# Designing a nanobody against a Novosphingobium phage tail protein

Target, a Novosphingobium phage tail protein (possibly one domain of it): MAFAGASGKAIYVSQNSPLPVTSNACPAIPLSGTTSANLIAGPYTPIIGRSAILTLSGDWSGMVQLSRSTDGGGTRQPITLGGAPWALFSTNCCESVWDESDAAARLYLEITLTSGTLTYRLSQ

Starting nanobody: QVQLVESGGGLVQAGGSLRLSCAASGSIPSNSQRGWYRQAPGKQRELVAAITSYGIPLYADSVKGRFTLSRDNAKNTVYLQMNSLKPEDTAVYYCNVNIFNQYWGQGTQVTVSS

Co-folded model of the target and the binder:
């Protein structure tokens, strides 16, 4: 199978000579901030096919849960792995937490603090 | 629009129990953050208990082991069971829902006599 090249000649495409491609993905704008109150941070618009990294720092107590929506935030689902809670933290971390493949998806950090001040960053 | 109505407060002797209820009117997603705060006279409002979207309750250290937070989604209500009450628990208790905006009840007084 072939397609026309720049000079109008057919160019064969094969497993050993794939089409040239370029990435059109823009860098995701990080979701970051500092809070001492309960907060649902987001939306975060993930880049498809890259791992999202969550960094939590500061002196805090509580829980941080990554959640996902495909309807603009009206319904959000907690992230799970094998049906068990995932990306649910009660301590500081720096972890790869999610790889997204649905362009409609938006991610949220659901922050519940019992004390202290949390600094968070979700990025790719 | 969300409206919250607290009930179950009152006067109780130390060592006693009370159960607070917070009924919500309006549509609340099941993954909403919900909780209870309290404010004693001359003090800042403090978190007492909160529940995550997985239904995991979190408690202030001062109430762990004595207070239990639960949720009844069918009644759109959260409860705070308060056992082994101490005079230090005397405060106005406020329920809260966080759905990008915070919603607060009017508060219910709890008074624990020695």
């Amino acid at each position: 199978m072939a397609f026309a090249g720049a000079s109008g000649k057919a160019i064969y495409v094969s497993q050993n000579s794939p089409l040239p491609v370029t990435s059109n993905a823009c860098p995701a704008i990080p979701l970051s901030g500092t809070t001492s109150a309960n907060l649902i941070a987001g939306p975060y618009t993930p880049i498809i096919g890259r791992s999202a990294i969550l960094t939590l720092s500061g002196d805090w107590s509580g829980m941080v849960q990554l959640s996902r929506s495909t309807d603009g935030g009206g319904t959000r689902q907690p992230i799970t792995l094998g049906g068990a809670p995932w990306a649910l933290f009660s301590t500081n971390c720096c972890e790869s937490v999610w790889d997204e493949s649905d362009a409609a998806a938006r991610l949220y950090l659901e922050i519940t603090l019992t004390s202290g001040t949390l600094t968070y960053r979700l990025s790719q | 629009q969300v409206q919250l109505v607290e009930s179950g407060g009152g006067l109780v002797q130390a060592g006693g129990s009370l159960r607070l209820s917070c009924a919500a009117s309006g549509s609340i997603p099941s993954n909403s953050q919900r909780g209870w705060y309290r404010q004693a006279p001359g003090k800042q409002r403090e978190l007492v208990a909160a529940i995550t979207s997985y239904g995991i309750p979190l408690y202030a250290d001062s109430v762990k082991g004595r207070f239990t937070l639960s949720r009844d989604n069918a009644k759109n209500t959260v409860y705070l069971q308060m056992n082994s009450l101490k005079p230090e628990d005397t405060a106005v208790y406020y329920c809260n829902v966080n759905i990008f905006n915070q919603y607060w009840g009017q508060g219910t007084q709890v008074t624990v006599s020695s």

The site spans the target's strands around Ile40, Met63, Gln65 and Tyr108 to Thr114, with neighbouring loops that include Asn38, Gly73 to Pro78 and Leu88. Numbering runs sequentially along each chain, without an antibody scheme. All structures and binding outcomes are computed, and none has been tested by experiment.

Each design changes the incumbent, the best nanobody so far, which is replaced only by a predicted improvement.

## Design 1

Problem: What does Gln33Ile, in CDR1, do?

Solution: Predicted binding is about the same. Isoleucine keeps glutamine's contact with target Ile40 but loses the hydrogen bonds to Thr112 and the Ile111 backbone. Easier burial of a nonpolar side chain may offset that loss. Gln33 stays.

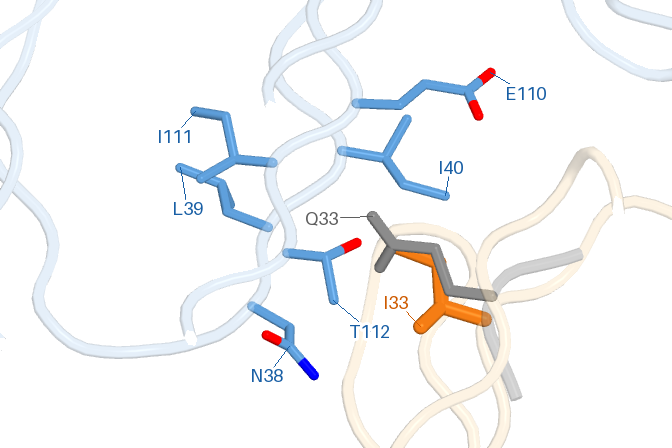
Gln33Ile near target Ile40, Ile111 and Thr112, with the old side chain gray, the new one orange and target residues blue. Each close-up shows one of several predicted models, with close polar atoms joined by dashes; the description keeps to bonds found in a majority of the models.

## Design 2

Problem: How does Asn31Asp + Tyr54Leu, in CDR1 and CDR2, fare?

Solution: It is predicted to bind more weakly. In the incumbent, Asn31 hydrogen-bonds to the target's Arg76 backbone, while Tyr54 lies against target Gln65, Pro78, Pro85 and Leu88 and bonds to the Ile79 backbone. Aspartate lacks the amide donor and leucine the broad ring. Either could matter, but the variant cannot be placed reliably.

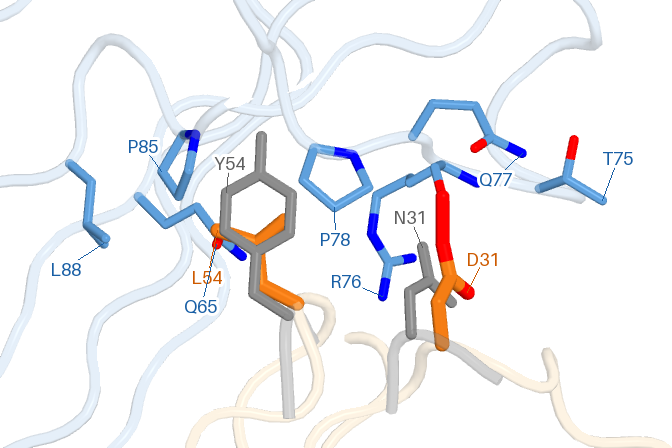
Asn31Asp + Tyr54Leu beside target Gln65, Arg76, Pro78 and Leu88.

## Design 3

Problem: What follows from Tyr59Lys, at the end of CDR2?

Solution: The change is expected to hurt. Tyr59 only grazes target Thr114, and the lysine variant's position is uncertain, so contacts do not explain the result.

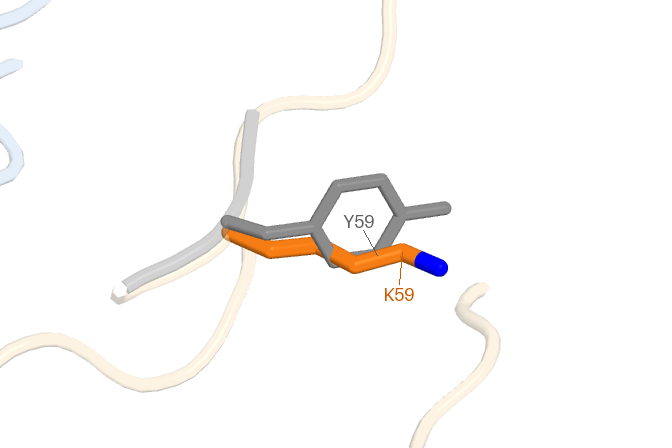
Tyr59Lys, with no target residue near enough to draw.

## Design 4

Problem: How does the CDR2 pair Tyr54Gln + Ile56Leu compare?

Solution: Predicted binding is weaker, with no dependable binding mode. Glutamine removes the ring that covers target Pro78, and leucine reshapes the side chain resting on target Met63. Their effects cannot be separated.

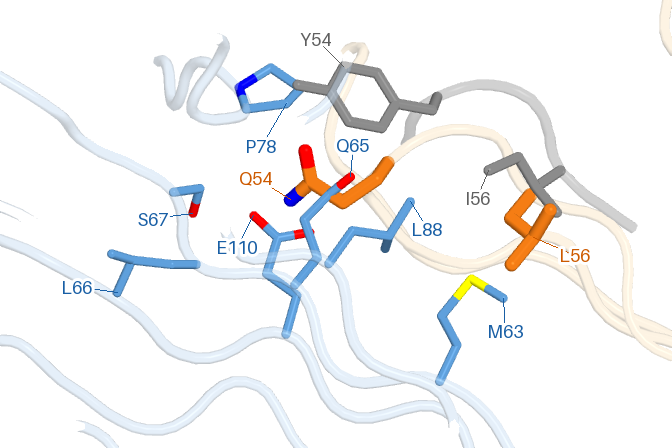
Tyr54Gln + Ile56Leu laid onto the incumbent's pose, near target Met63, Gln65 and Pro78.

## Design 5

Problem: What happens with Tyr54Leu + Asn98Thr, the latter in CDR3?

Solution: The pair is predicted to impair binding and leaves the docking uncertain. Asn98 only brushes target Asn38, Leu39 and Ile40. Loss of the binder's ring at 54 is a recurring suspect, though threonine may contribute.

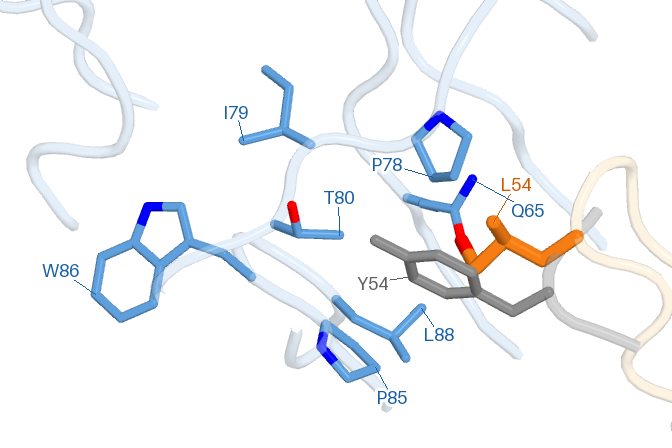
Tyr54Leu near target Gln65, Pro78, Pro85 and Leu88.

## Design 6

Problem: What is the effect of Ser53Asn, in CDR2?

Solution: This design is predicted to bind more weakly. Ser53 sits just within reach of target Glu110. A larger side chain may crowd that spot, though the model is too uncertain to show it.

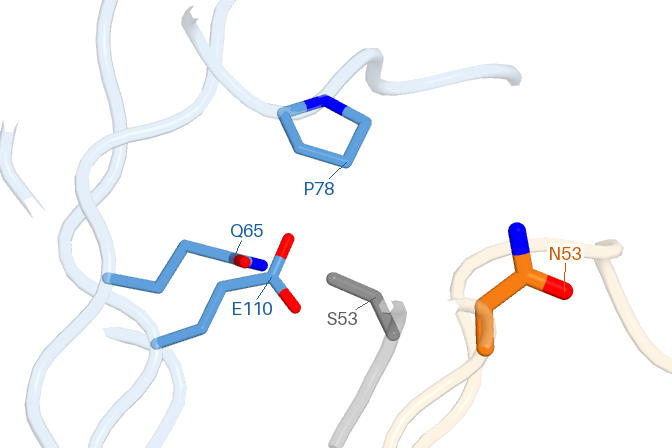
Ser53Asn laid onto the incumbent's pose, near target Gln65, Pro78 and Glu110.

## Design 7

Problem: How does Tyr59Leu fare?

Solution: Predicted binding is weaker, and the pose is unresolved. Since both charged and nonpolar replacements fall short, Tyr59 may support the nanobody's own structure; its faint contact with target Thr114 explains little.

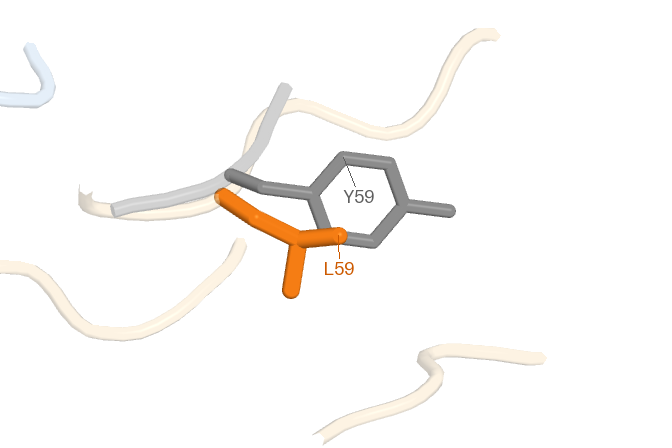
Tyr59Leu, with no target residue within drawing range.

## Design 8

Problem: What does Pro29Lys + Ile99Met, in CDR1 and CDR3, do?

Solution: It is expected to hurt. Pro29 skims target Gly74 and Ile99 skims target Ile40, and the variant finds no trustworthy placement. Losing proline might loosen CDR1, but the contacts offer no explanation.

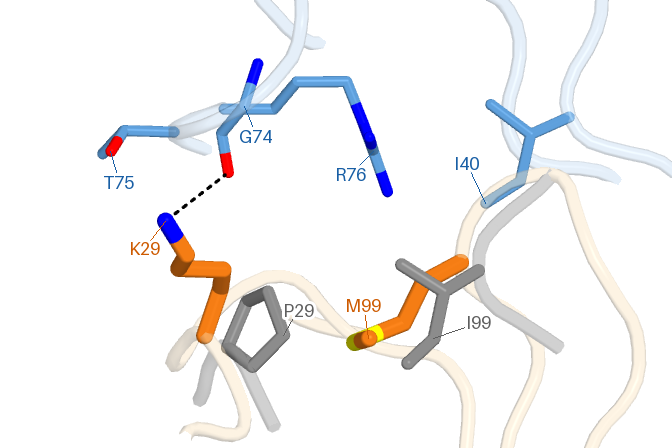
Pro29Lys + Ile99Met near target Ile40, Gly74, Thr75 and Arg76.

## Design 9

Problem: What comes of Phe100Tyr, in CDR3?

Solution: The change is predicted to impair binding. Phe100 nestles among target Ile40, Arg76 and Tyr108. An added hydroxyl may lack room or a bonding partner there, although the variant's pose is too doubtful to tell.

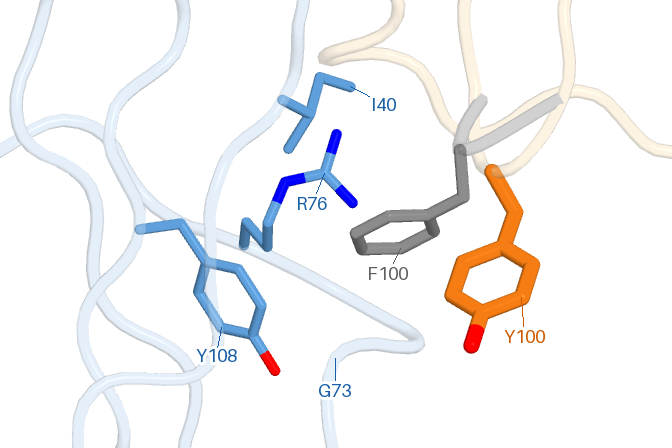
Phe100Tyr laid onto the incumbent's pose, among target Ile40, Arg76 and Tyr108.

## Design 10

Problem: What is the effect of Asn98Leu?

Solution: Predicted binding is stronger. Leucine settles against target Asn38, Leu39 and Ile40, which asparagine hardly reaches, and probably suits this largely nonpolar patch better. Binder Gln33 also trades its hydrogen bond to the target's Ile111 backbone for bonds to Asn38 and Glu110, and the binder's Ser53 backbone bonds to Glu110 too. This becomes the incumbent.

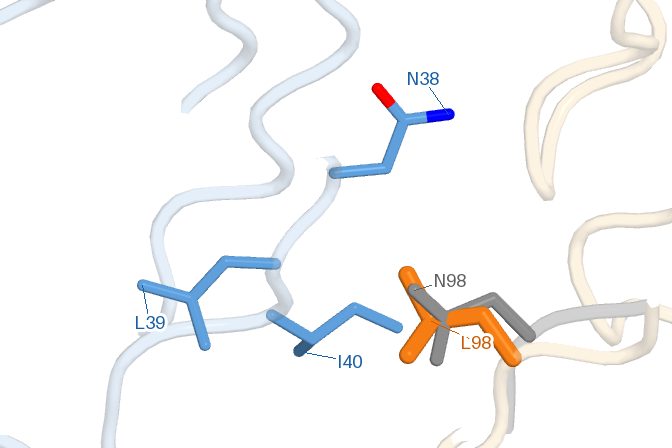
Asn98Leu beside target Asn38, Leu39 and Ile40.

## Design 11

Problem: How does Tyr54Leu + Tyr59Thr compare with the new incumbent?

Solution: It is predicted to bind more weakly, without a settled pose. The changes remove one ring lying on target Gln65 and Pro78 and another at the fringe of target Thr114. Either loss could be responsible.

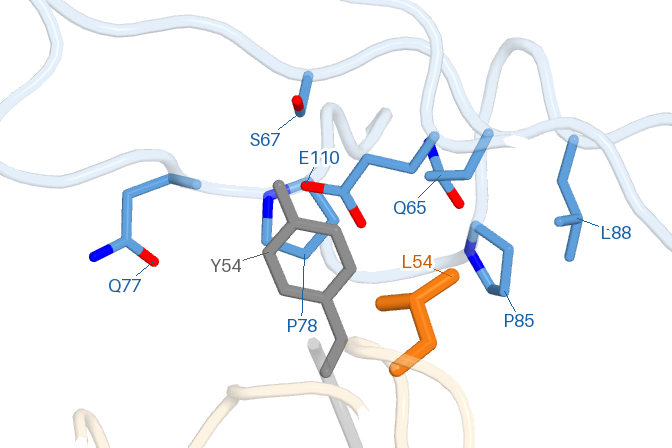
Tyr54Leu near target Gln65, Ser67, Pro78 and Glu110.

## Design 12

Problem: What does Ile99Leu + Asn101Asp do in CDR3?

Solution: Predicted binding is essentially unchanged. Leu99 only brushes target Ile40 and Arg76, and neither side chain at binder position 101 holds a lasting contact. Hydrogen bonds appear from binder Thr52 to target Gln65 and from binder Tyr54 to the target's Ile79 and Trp86 backbones, without net benefit. The incumbent stays.

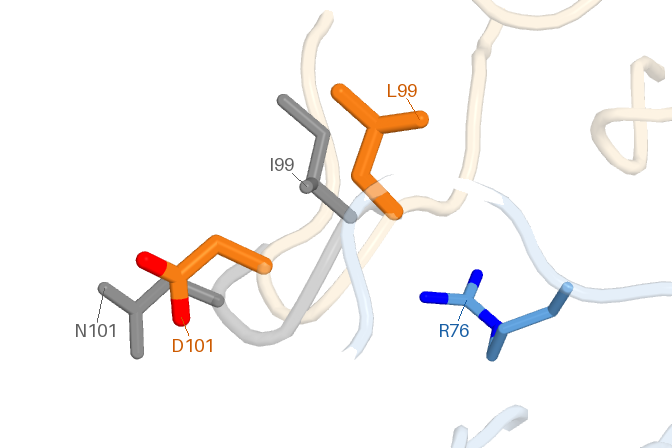
Ile99Leu + Asn101Asp near target Arg76.

## Design 13

Problem: How does Ile99Asp + Phe100Pro fare?

Solution: The pair is predicted to improve binding. Asp99 forms a salt bridge with target Arg76, where isoleucine merely grazes target Ile40. Pro100 keeps the Ile40 contact but gives up target Tyr108, and binder Tyr54 regains its bond to the target's Ile79 backbone. The charge pairing plausibly helps, though this design alone cannot assign credit. Both changes carry forward.

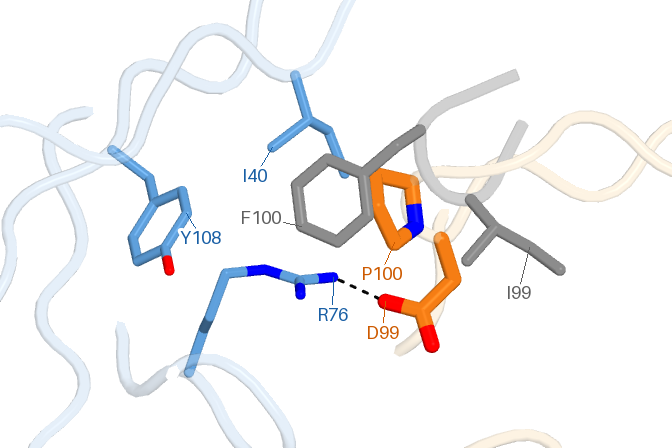
Ile99Asp + Phe100Pro beside target Ile40, Arg76 and Tyr108.

## Design 14

Problem: What follows from Gln33Arg + Ser53Leu?

Solution: Predicted binding is much weaker, and no credible pose emerges. In the incumbent, Gln33 hydrogen-bonds to target Asn38 and Thr112, and Ser53 to target Gln65 and Glu110. Both replacements are bulkier, and leucine's side chain cannot hydrogen-bond, so crowding and lost polar contacts are likely causes.

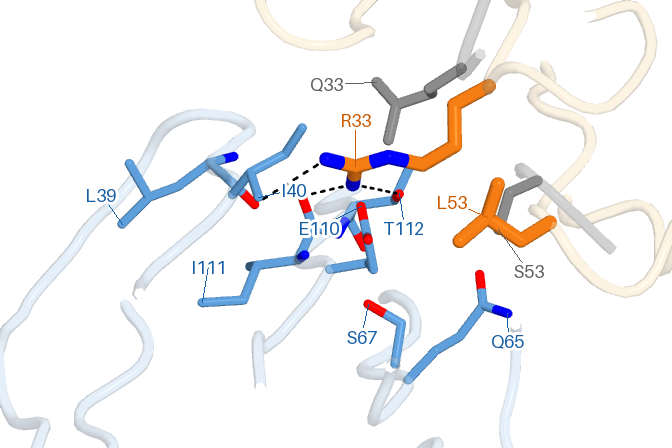
Gln33Arg + Ser53Leu near target Ile40, Gln65, Glu110 and Thr112.

## Design 15

Problem: What happens with Leu58Ile + Pro100Val, in CDR2 and CDR3?

Solution: The pair is expected to hurt. Ile58 retains target Met63 and Thr112 but loses Gly62, while Val100 touches target Tyr108 instead of Ile40. Both new side chains branch close to the backbone and may fit less well, but neither is tested alone.

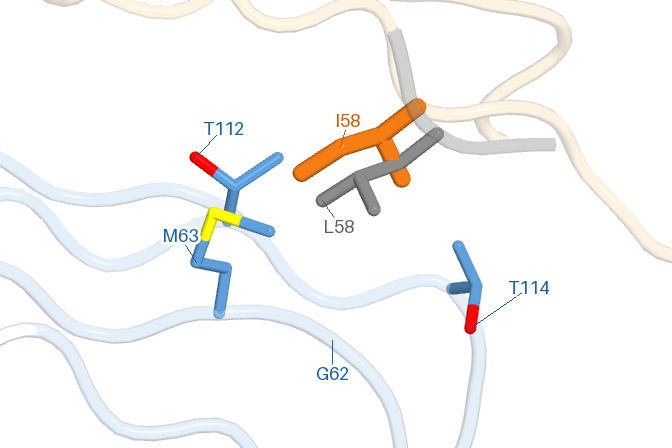
Leu58Ile beside target Gly62, Met63, Thr112 and Thr114.

## Design 16

Problem: What does Tyr54Phe do?

Solution: Predicted binding stays about level. Phenylalanine loses the hydrogen bond to the target's Ile79 backbone, but keeps Gln65, Pro78 and Pro85 and adds Thr80. The ring therefore seems to matter more than the hydroxyl. The incumbent keeps Tyr54.

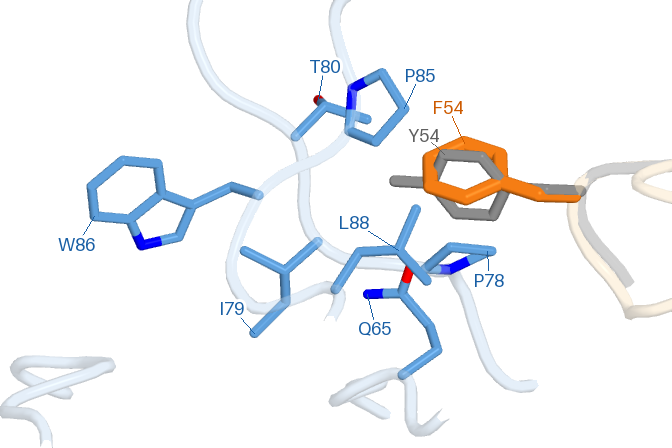
Tyr54Phe near target Gln65, Pro78, Ile79, Thr80 and Pro85.

## Design 17

Problem: What is the effect of Asp99Ile?

Solution: The reversal is predicted to impair binding. The salt bridge with target Arg76 gives way to a glancing contact. With binder Pro100 held constant, this isolates the benefit of aspartate and supports charge pairing as the reason.

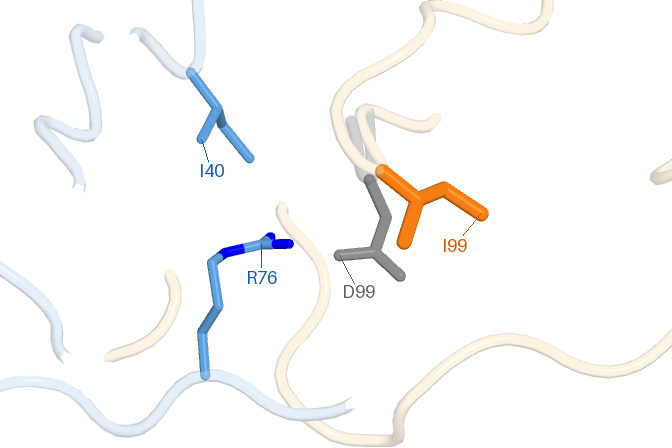
Asp99Ile near target Ile40 and Arg76.

## Design 18

Problem: How does Tyr54Phe + Pro100Phe compare?

Solution: This design is predicted to bind more tightly and becomes the incumbent. Phe100 reaches beyond target Ile40 to Gly73, Arg76 and Tyr108. Phe54 keeps target Gln65 and Pro78, exchanging Pro85 and the Ile79 bond for Ser67, Arg76, Gln77 and Glu110.

Binder Asn31 engages target Arg76 more closely, Gln33 switches a hydrogen bond from target Asn38 to the Ile111 backbone, and Leu98 slips off target Ile40. Because Tyr54Phe alone is neutral, the gain probably comes from the restored ring at 100 or from the combination.

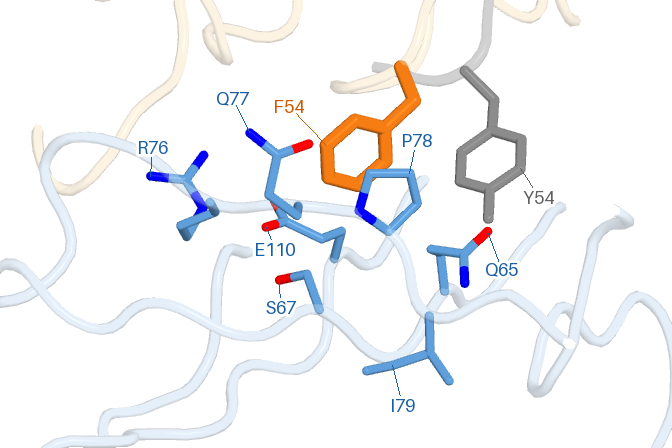
Tyr54Phe among target Gln65, Ser67, Arg76, Gln77, Pro78 and Glu110.

## Design 19

Problem: What comes of Asn31Leu?

Solution: Predicted binding is stronger. The binder gives up this position's hydrogen bonds with target Arg76, and leucine instead rests against Thr75 and Arg76, perhaps favouring their nonpolar carbons. Binder Gln33 swaps the target's Ile111 backbone for bonds to Asn38 and Glu110. The Ser53 backbone bonds to target Glu110 again, although Ser53 loses its packing there and binder Thr52 leaves target Thr112. The change is kept.

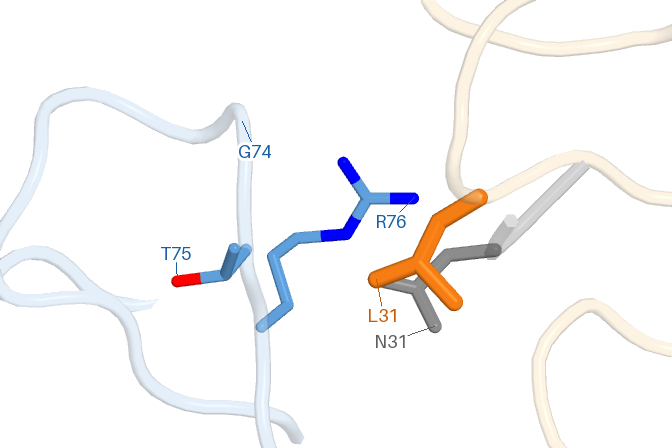
Asn31Leu beside target Gly74, Thr75 and Arg76.

## The resulting nanobody

Design 19 is the best overall, with a confidently modelled interface and far stronger predicted binding than the start. It carries Asn31Leu + Tyr54Phe + Asn98Leu + Ile99Asp, with position 100 back to phenylalanine.

Final sequence: QVQLVESGGGLVQAGGSLRLSCAASGSIPSLSQRGWYRQAPGKQRELVAAITSFGIPLYADSVKGRFTLSRDNAKNTVYLQMNSLKPEDTAVYYCNVLDFNQYWGQGTQVTVSS

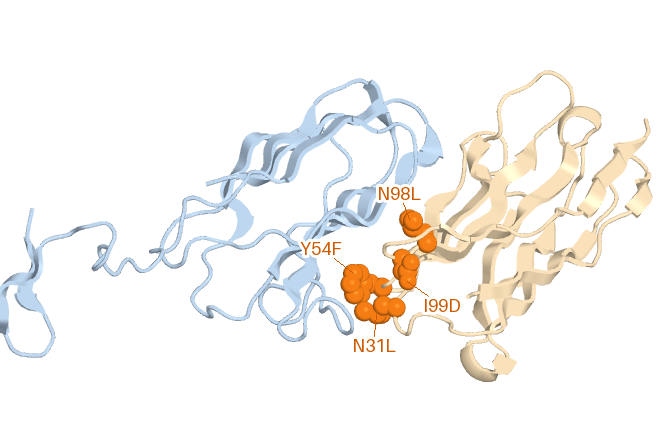
The final complex, with the target pale blue, the binder pale orange and side chains that differ from the start as orange spheres.

## What this target wants

The predictions favour nonpolar contacts around a polar centre. Binder position 54 suits an aromatic ring over target Gln65 and Pro78, and position 100 suits phenylalanine against target Ile40 and Tyr108. Leucine is preferred to asparagine at 98, beside target Asn38 and Leu39, and at 31, beside target Thr75 and Arg76. Binder Ile56 and Leu58 cover target Met63, while framework Tyr37 and Leu47 meet target Asn38 and Thr114.

At the centre, a small polar Ser53 bonds to target Glu110, and Gln33 to target Asn38, Glu110 and Thr112, though isoleucine is tolerated at 33 in the starting design. Aspartate is favoured at binder position 99, near target Arg76, but its benefit is isolated only alongside Pro100, and the salt bridge is not among the final model's main contacts.

The predictions argue against enlarging Ser53, especially together with arginine at 33, replacing Tyr59, or putting tyrosine at 100. They also disfavour removing the ring at 54, although that is only ever tried alongside another change.